# Mutating a nanobody against a Bacillaceae phosphotyrosine phosphatase domain

The target was a phosphotyrosine protein phosphatase I domain-containing protein from Bacillaceae, possibly represented here by a single domain. Its site brought both ends of the chain together with neighbouring strands, loops and helices, mixing charged side chains with a hydrophobic patch.

Target sequence: MDKKNILVVCTGNTCRSPLAEAYLKKYGSEHVNVKSAGVSAAYGHAISNGSKKVLEKEGIELNHASQPLSEELIQWADEVLTMSSTHKQIVEERYPHQNVSTLQEAAGKEGHDIQDPFGGTDEEYEQTAKMIKKAVKDFLRQS

Starting nanobody (VHH): DVQLQASGGGSVQAGGSLRLSCVASQNILSFRSMGWYRQVPGSQRERVALINGSGPKYAGSVEGRFTISRDNAKNSIYLQMNNLKPEDSAVYYCRADRLLTYWGQGTQVTVSS

Predicted structure:
Amino acid sequence: MDKKNILVVCTGNTCRSPLAEAYLKKYGSEHVNVKSAGVSAAYGHAISNGSKKVLEKEGIELNHASQPLSEELIQWADEVLTMSSTHKQIVEERYPHQNVSTLQEAAGKEGHDIQDPFGGTDEEYEQTAKMIKKAVKDFLRQS
Amino acid sequence: DVQLQASGGGSVQAGGSLRLSCVASQNILSFRSMGWYRQVPGSQRERVALINGSGPKYAGSVEGRFTISRDNAKNSIYLQMNNLKPEDSAVYYCRADRLLTYWGQGTQVTVSS
């Protein structure tokens, strides 16, 4: 059985999408291959310090370098999961035939986007990570 | 297990129409998305149309000519293909997504000049 290719997308690929990538790899390794990207990302930036601290507290190691969203990544992906409705709209406009949902939608949730913790406190990063982790676990439970 | 059965392919002249059907063995509301892909020999499958919670989406090459729809009562999706062109010739596959991806068997569409 082939694993599903999941691309997770946020703005800069340093705060939210690396957390989603890490949790999908940790909890879904038997079912998914995961990459992450940003709609306005540069190449090669490390995960933000706030998100790194969260993963370290949970014993999760992620070797991460940011990358921009590209045609190659879209063609690789079976599904694209975005951190917000704004990201979803951007990806849909650029790649109108791709299967795109927000992570919350894919997890079966109605409601709020996963907020950008950039520039925020450690508590804001922890809240964002908690939301992402729950959504990832709910998404993976659908098998 | 999930079974997808595609049908409705055939041969038509350019400008003609065909309607593809795909019947699922399970309730199609359980999938996050369903859609149609096509493949010519020697190439990778390309996305043609899909339908998810945001509604239908189409590749640019088929926009305005193809319509994807679903009938929940019949556990089916359809692809209405109008104004067919020779470049639409391919094997068409239906696909459904939950955590896993499920593919139907192909149905051949051949459009002659």

All structures and outcomes here came from a prediction model, and binding was never measured. Residues are numbered sequentially along each chain, without an antibody numbering scheme.

At the start, the nanobody's CDR1 Arg32 formed a salt bridge with target Glu79. CDR2 reached target Lys88, Glu92 and the stretch around Asn99, while CDR3 engaged target Lys4, Asp78 and the hydrophobic Phe139 and Leu140. Each variant was compared with the working design, the best one up to that point.

## Arg32Lys

Arg32Lys, in CDR1, scored below the starting design. Besides pairing with target Glu79, the arginine had packed against Ala106 and Phe139 and hydrogen-bonded to Gln142, despite the nearby positive charge of Lys4. The lysine variant could not be placed confidently. Since lysine keeps the charge, the reach and flat, multiply donating guanidinium of arginine probably mattered too.

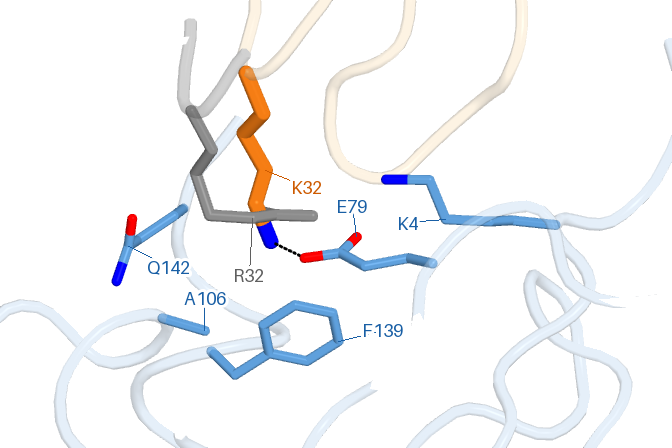
Arg32Lys with target Lys4, Glu79, Ala106, Phe139 and Gln142, showing the old side chain in gray, the new in orange and the target's residues in blue. These views use one predicted model apiece and draw its polar contacts as dashes; some don't hold up in repeat predictions, and the text doesn't count them.

## Arg32Tyr and Leu99Phe

Arg32Tyr with the CDR3 mutation Leu99Phe also underperformed in silico. Tyrosine could not supply the salt bridge to target Glu79, and phenylalanine enlarged a residue already nestled against target His31, Phe139 and Leu140. No reliable pose emerged, and either mutation could have been responsible.

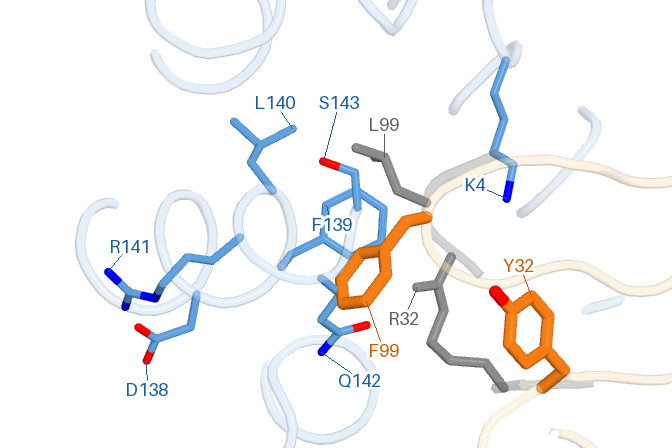
Arg32Tyr and Leu99Phe laid onto the earlier design's pose, near target Lys4, Phe139, Leu140 and Gln142.

## Ser33Arg

Ser33Arg, in CDR1, was predicted to bind worse. The serine had hydrogen-bonded to target Asn99, whereas the arginine variant had no dependable placement. A long side chain may not have fitted where a small hydroxyl already reached its partner.

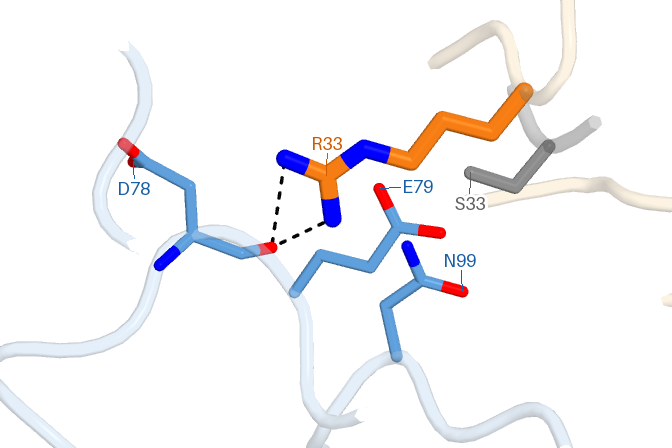
Ser33Arg beside target Asp78, Glu79 and Asn99.

## Leu50Trp and Tyr58Arg

The CDR2 pair Leu50Trp and Tyr58Arg came out behind in the prediction. Leu50 had rested against target Gln98 and Asn99, while Tyr58 only grazed Pro96 and His97. Tryptophan may have crowded that loop, but the pose was uncertain and the two effects could not be separated.

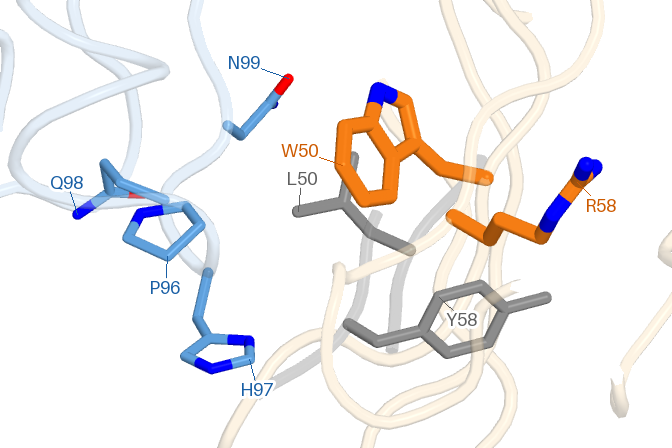
Leu50Trp and Tyr58Arg along the target loop from Pro96 to Asn99.

## Gly53Arg and Tyr58Val

Gly53Arg with Tyr58Val, both in CDR2, outperformed the starting design in silico. Gly53 had lacked a consistent partner, and the arginine just brushed target Glu105. Val58 made a backbone hydrogen bond to target His97, where tyrosine had made only glancing contact. A positive charge near an acidic residue, or a closer approach of the backbone, could each have helped. Both mutations entered the working design.

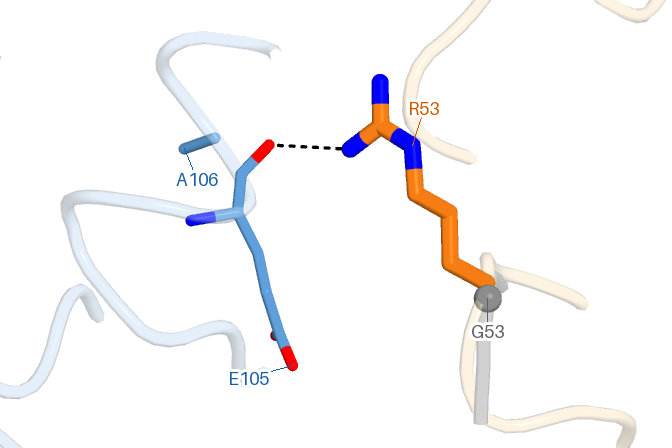
Gly53Arg near target Glu105 and Ala106.

## Asn52Thr and Leu100Trp

Combining Asn52Thr in CDR2 with Leu100Trp in CDR3 scored below the new working design. Asn52 had hydrogen-bonded to target Asn99 and the backbone of Val100, while the nanobody's Leu100 scarcely reached target Lys4. The shorter threonine may have missed those bonds, or the tryptophan may have been too bulky. Without a trustworthy pose, the cause stayed open.

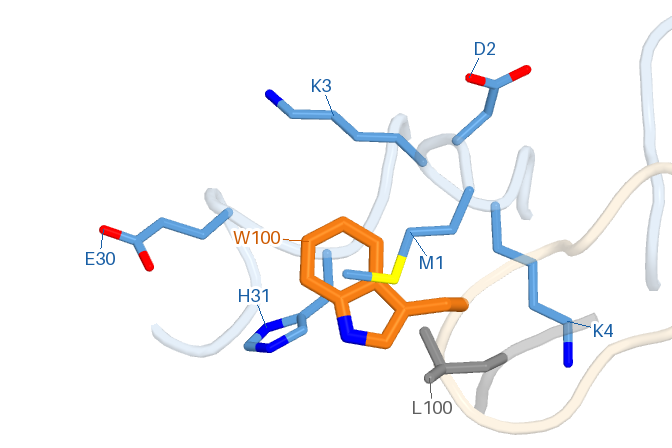
Leu100Trp beside target Met1, Lys4 and His31.

## Asn52His

Asn52His alone was predicted to bind far worse, and the model settled on no convincing complex. Histidine can donate and accept hydrogen bonds, but its ring presents them differently from an amide. Asparagine's size and geometry therefore seemed well matched to target Asn99 and Val100.

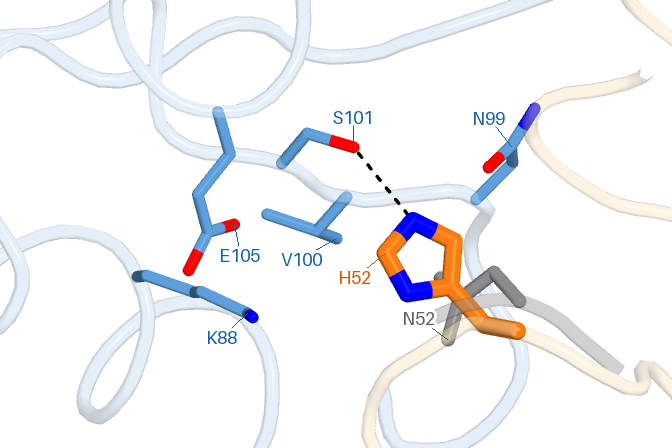
Asn52His near target Asn99, Val100 and Ser101.

## Ser33Arg revisited

Ser33Arg, now on the background carrying Arg53 and Val58, came out far behind in the prediction. Again a serine hydrogen-bonded to target Asn99 gave way to an unresolved pose. The acidic Asp78 and Glu79 nearby on the target apparently did not compensate for arginine's bulk.

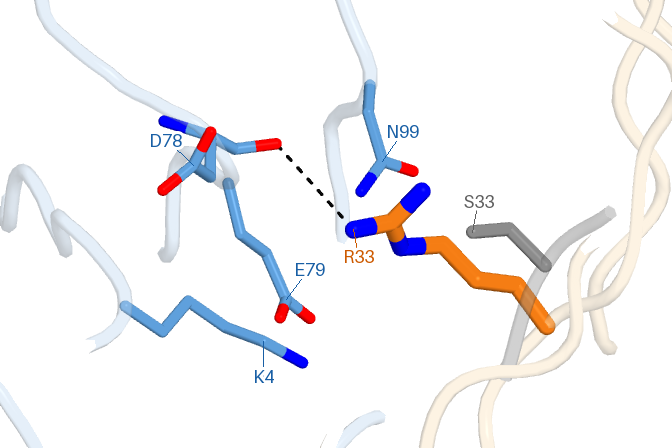
Ser33Arg with target Lys4, Asp78, Glu79 and Asn99.

## Thr101Met

Thr101Met, in CDR3, scored far above the working design and was kept. Threonine had hardly reached target Lys4, but methionine packed against both Lys4 and Asp78. Its long, flexible side chain probably covered the aliphatic parts of these charged residues.

Elsewhere, the nanobody's Leu50 gained packing with target Gln98, Lys57 with Pro96, and Arg95 a hydrogen bond to the Asp78 backbone. Asn52 gave up its bond to the target's Val100 backbone, so that contact was apparently dispensable.

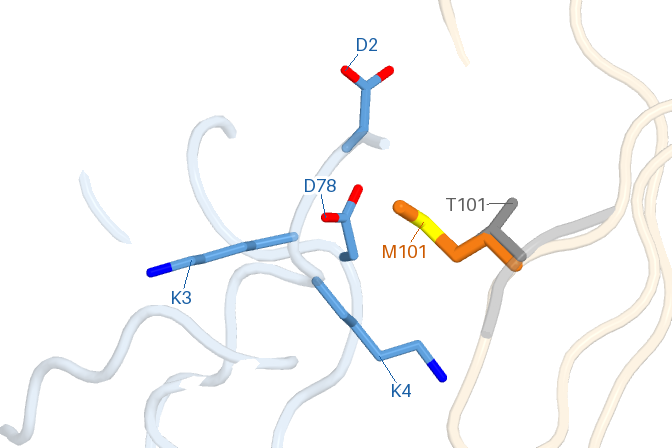
Thr101Met against target Lys4 and Asp78.

## Ser54Ala

Ser54Ala, in CDR2, underperformed in silico. The serine had hydrogen-bonded to target Lys88 and Glu92, and alanine held no lasting contact. The nanobody's Arg53 gained a salt bridge to target Glu110 and Leu99 a backbone bond with Gln142, while Lys57 lost its packing on Pro96. The likely cost was the hydroxyl, which can accept from lysine and donate to glutamate.

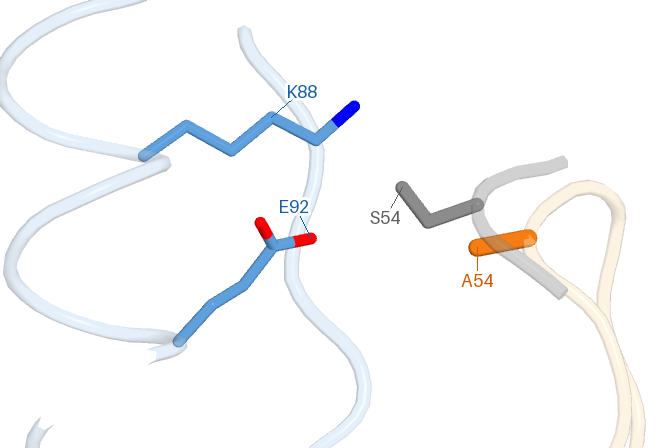
Ser54Ala facing target Lys88 and Glu92.

## Arg32Leu and Ala59Phe

Arg32Leu with the CDR2 mutation Ala59Phe scored far below the working design. Leucine could not reproduce the polar contacts to target Glu79 and Gln142, and phenylalanine added bulk where alanine had lightly touched target His97. The variant could not be positioned with confidence, and neither mutation was tested alone.

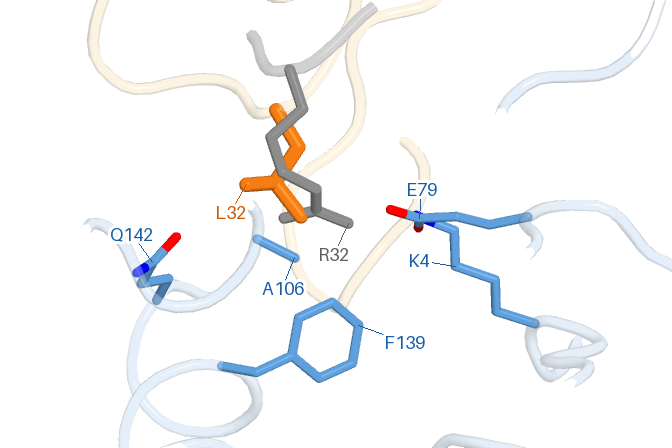
Arg32Leu among target Lys4, Glu79, Ala106, Phe139 and Gln142.

## Leu100Arg

Leu100Arg was predicted to bind better and joined the working design. Leucine had only skimmed target Lys4 and His31. Arginine packed against Met1 and Ser143, the two ends of the target chain, and formed a backbone-to-backbone hydrogen bond with Ser143.

The nanobody's Leu99 gained a similar bond, and Arg98 exchanged its packing and backbone contact with Ser143 for a different hydrogen bond to that residue. Arg100 formed no salt bridge, so the benefit plausibly came from seating CDR3 along the target's C-terminus.

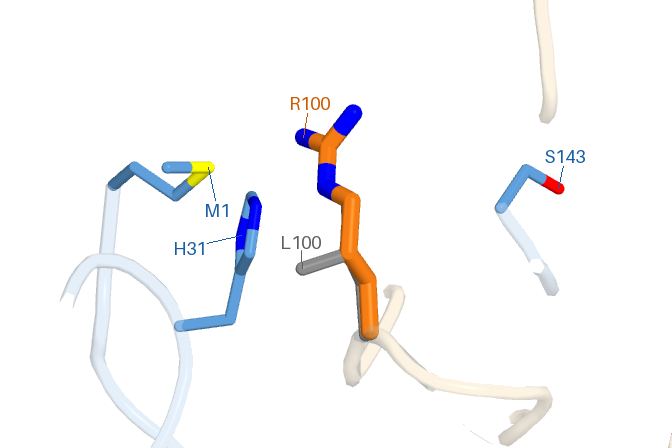
Leu100Arg with target Met1, His31 and Ser143.

## Arg32Asn and Ser33Thr

Arg32Asn with Ser33Thr came out far behind in the prediction. Thr33 kept the hydrogen bond to target Asn99 and added packing. Asn32 still bonded to target Gln142, but lost the Glu79 salt bridge and the packing on Ala106 and Phe139. CDR3 also lost contacts with Gln142 and Ser143. Removing the arginine was the likelier cause, although threonine's share was not isolated.

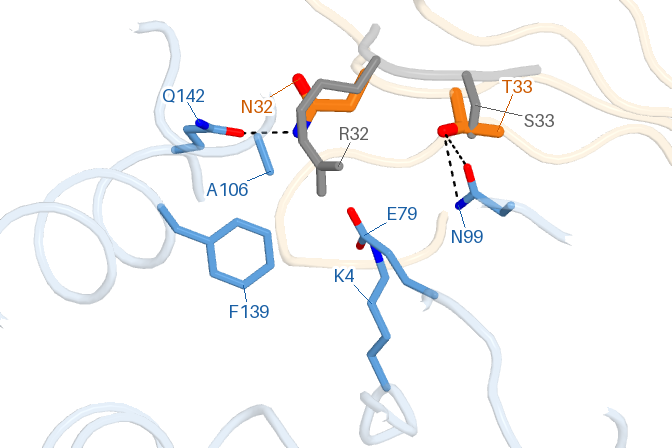
Arg32Asn and Ser33Thr near target Glu79, Asn99, Phe139 and Gln142.

## Leu99Ile

Leu99Ile underperformed by a wide margin in silico. Isoleucine still packed against target Phe139, Leu140 and Gln142, but exchanged His31 for Val32, lost the backbone hydrogen bond to Lys4, and shifted its other backbone bond from Ser143 to Gln142. The nanobody's Arg32, Ser54 and Arg98 also lost hydrogen bonds, despite some new CDR3 packing. Branching next to the backbone probably displaced the loop, even with hydrophobicity preserved.

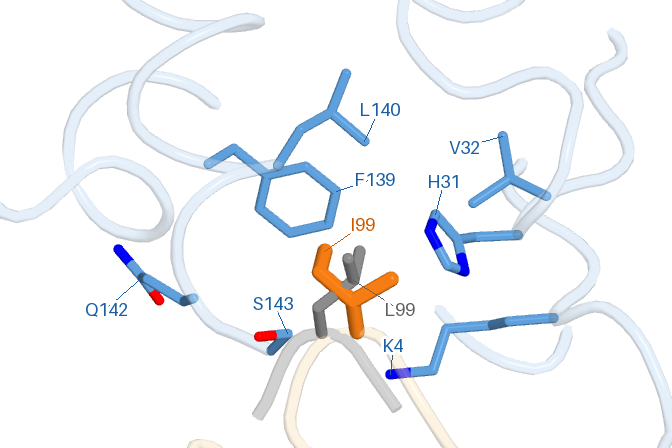
Leu99Ile among target Lys4, His31, Val32, Phe139, Leu140, Gln142 and Ser143.

## Arg95Tyr

Arg95Tyr, in CDR3, was predicted to bind much worse. Arginine had held target Asp78 through a salt bridge and a hydrogen bond to its backbone, whereas tyrosine found no stable partner. Framework Arg47 picked up a bond to that backbone, but Arg98 and Leu99 lost hydrogen bonds to target Ser143. The charge pair appeared to help anchor the whole loop.

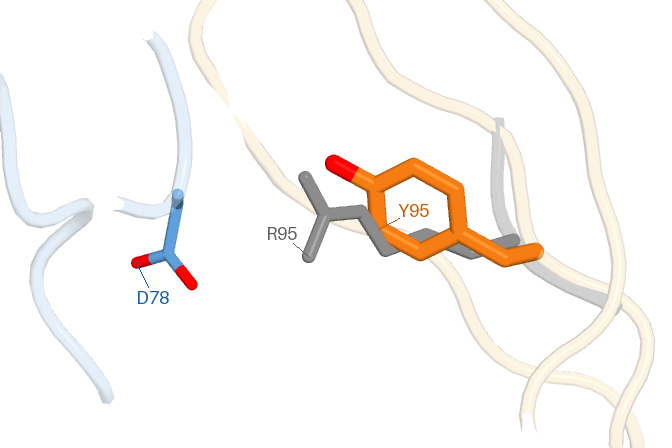
Arg95Tyr beside target Asp78.

## Arg100Phe

Arg100Phe scored below the working design. The ring packed against target Met1, His31 and Ser143, but the backbone bond to Ser143 disappeared, and the nanobody's Leu99 switched its own from Ser143 to Gln142. Extra packing seemingly did not make up for this altered backbone pairing.

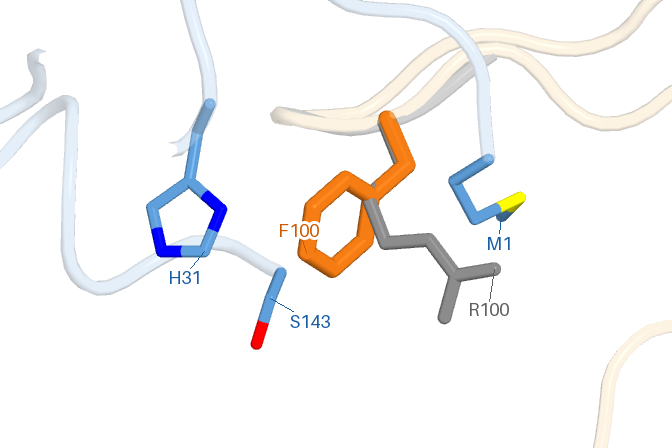
Arg100Phe with target Met1, His31 and Ser143.

## Ser54Trp

Ser54Trp came out far behind in the prediction. Tryptophan lay against target Ser101 and Glu105, giving up serine's hydrogen bonds to Lys88 and Glu92. More distant contacts went too, including nanobody Arg32 with target Ala106 and Arg95 with the Asp78 backbone. As with alanine, the hydroxyl was missing, and the added bulk may also have shifted the nanobody.

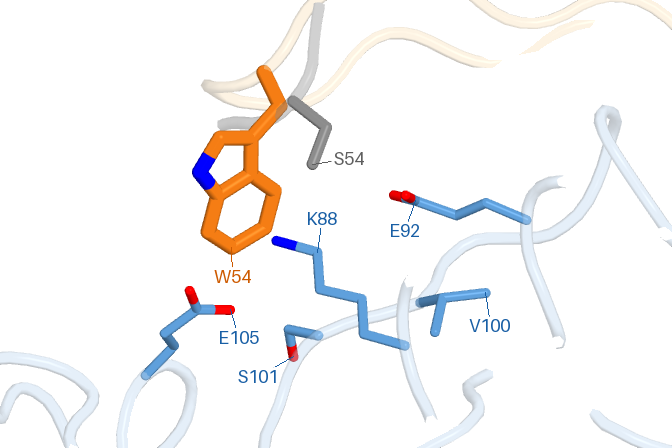
Ser54Trp near target Lys88, Glu92, Ser101 and Glu105.

## The resulting complex

The best design carried Gly53Arg, Tyr58Val, Leu100Arg and Thr101Met. It scored far above the start, with a confidently predicted interface in which Arg53 formed a salt bridge to target Glu110.

Final nanobody: DVQLQASGGGSVQAGGSLRLSCVASQNILSFRSMGWYRQVPGSQRERVALINRSGPKVAGSVEGRFTISRDNAKNSIYLQMNNLKPEDSAVYYCRADRLRMYWGQGTQVTVSS

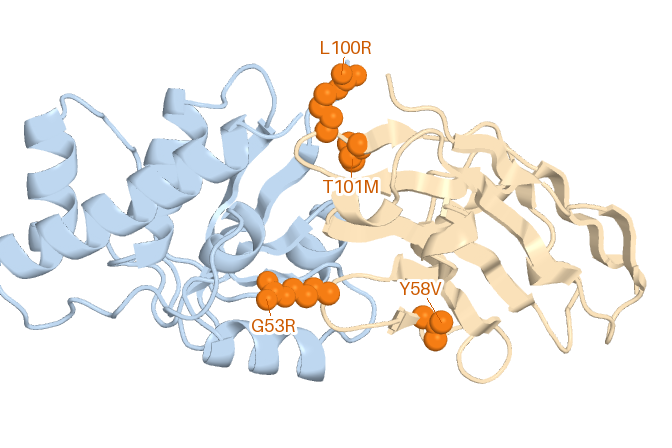
The whole final complex, with the target in pale blue, the nanobody in pale orange and side chains that differ from the start as orange spheres.

## What the predictions favored at this site

The predictions favored arginines at nanobody positions 32 and 95, paired with target Glu79 and Asp78. Small polar residues suited the hydrogen-bonding positions: Ser33 and Asn52 against target Asn99, and Ser54 against Lys88 and Glu92. Arg53 and Val58 were favored as a pair.

In CDR3, the preference was for leucine at 99 against target Phe139 and Leu140, arginine at 100 along the chain ends, and methionine at 101 over Lys4 and Asp78. All the gains came from mutating residues that had made little contact.

The changes to avoid, on these predictions, were replacing either anchoring arginine, putting bulky side chains at 33, 52 or 54, removing the hydroxyl at 54, and disturbing CDR3's backbone pairing with target Lys4 and Ser143. Even swaps as conservative as Arg32Lys and Leu99Ile were predicted to weaken binding.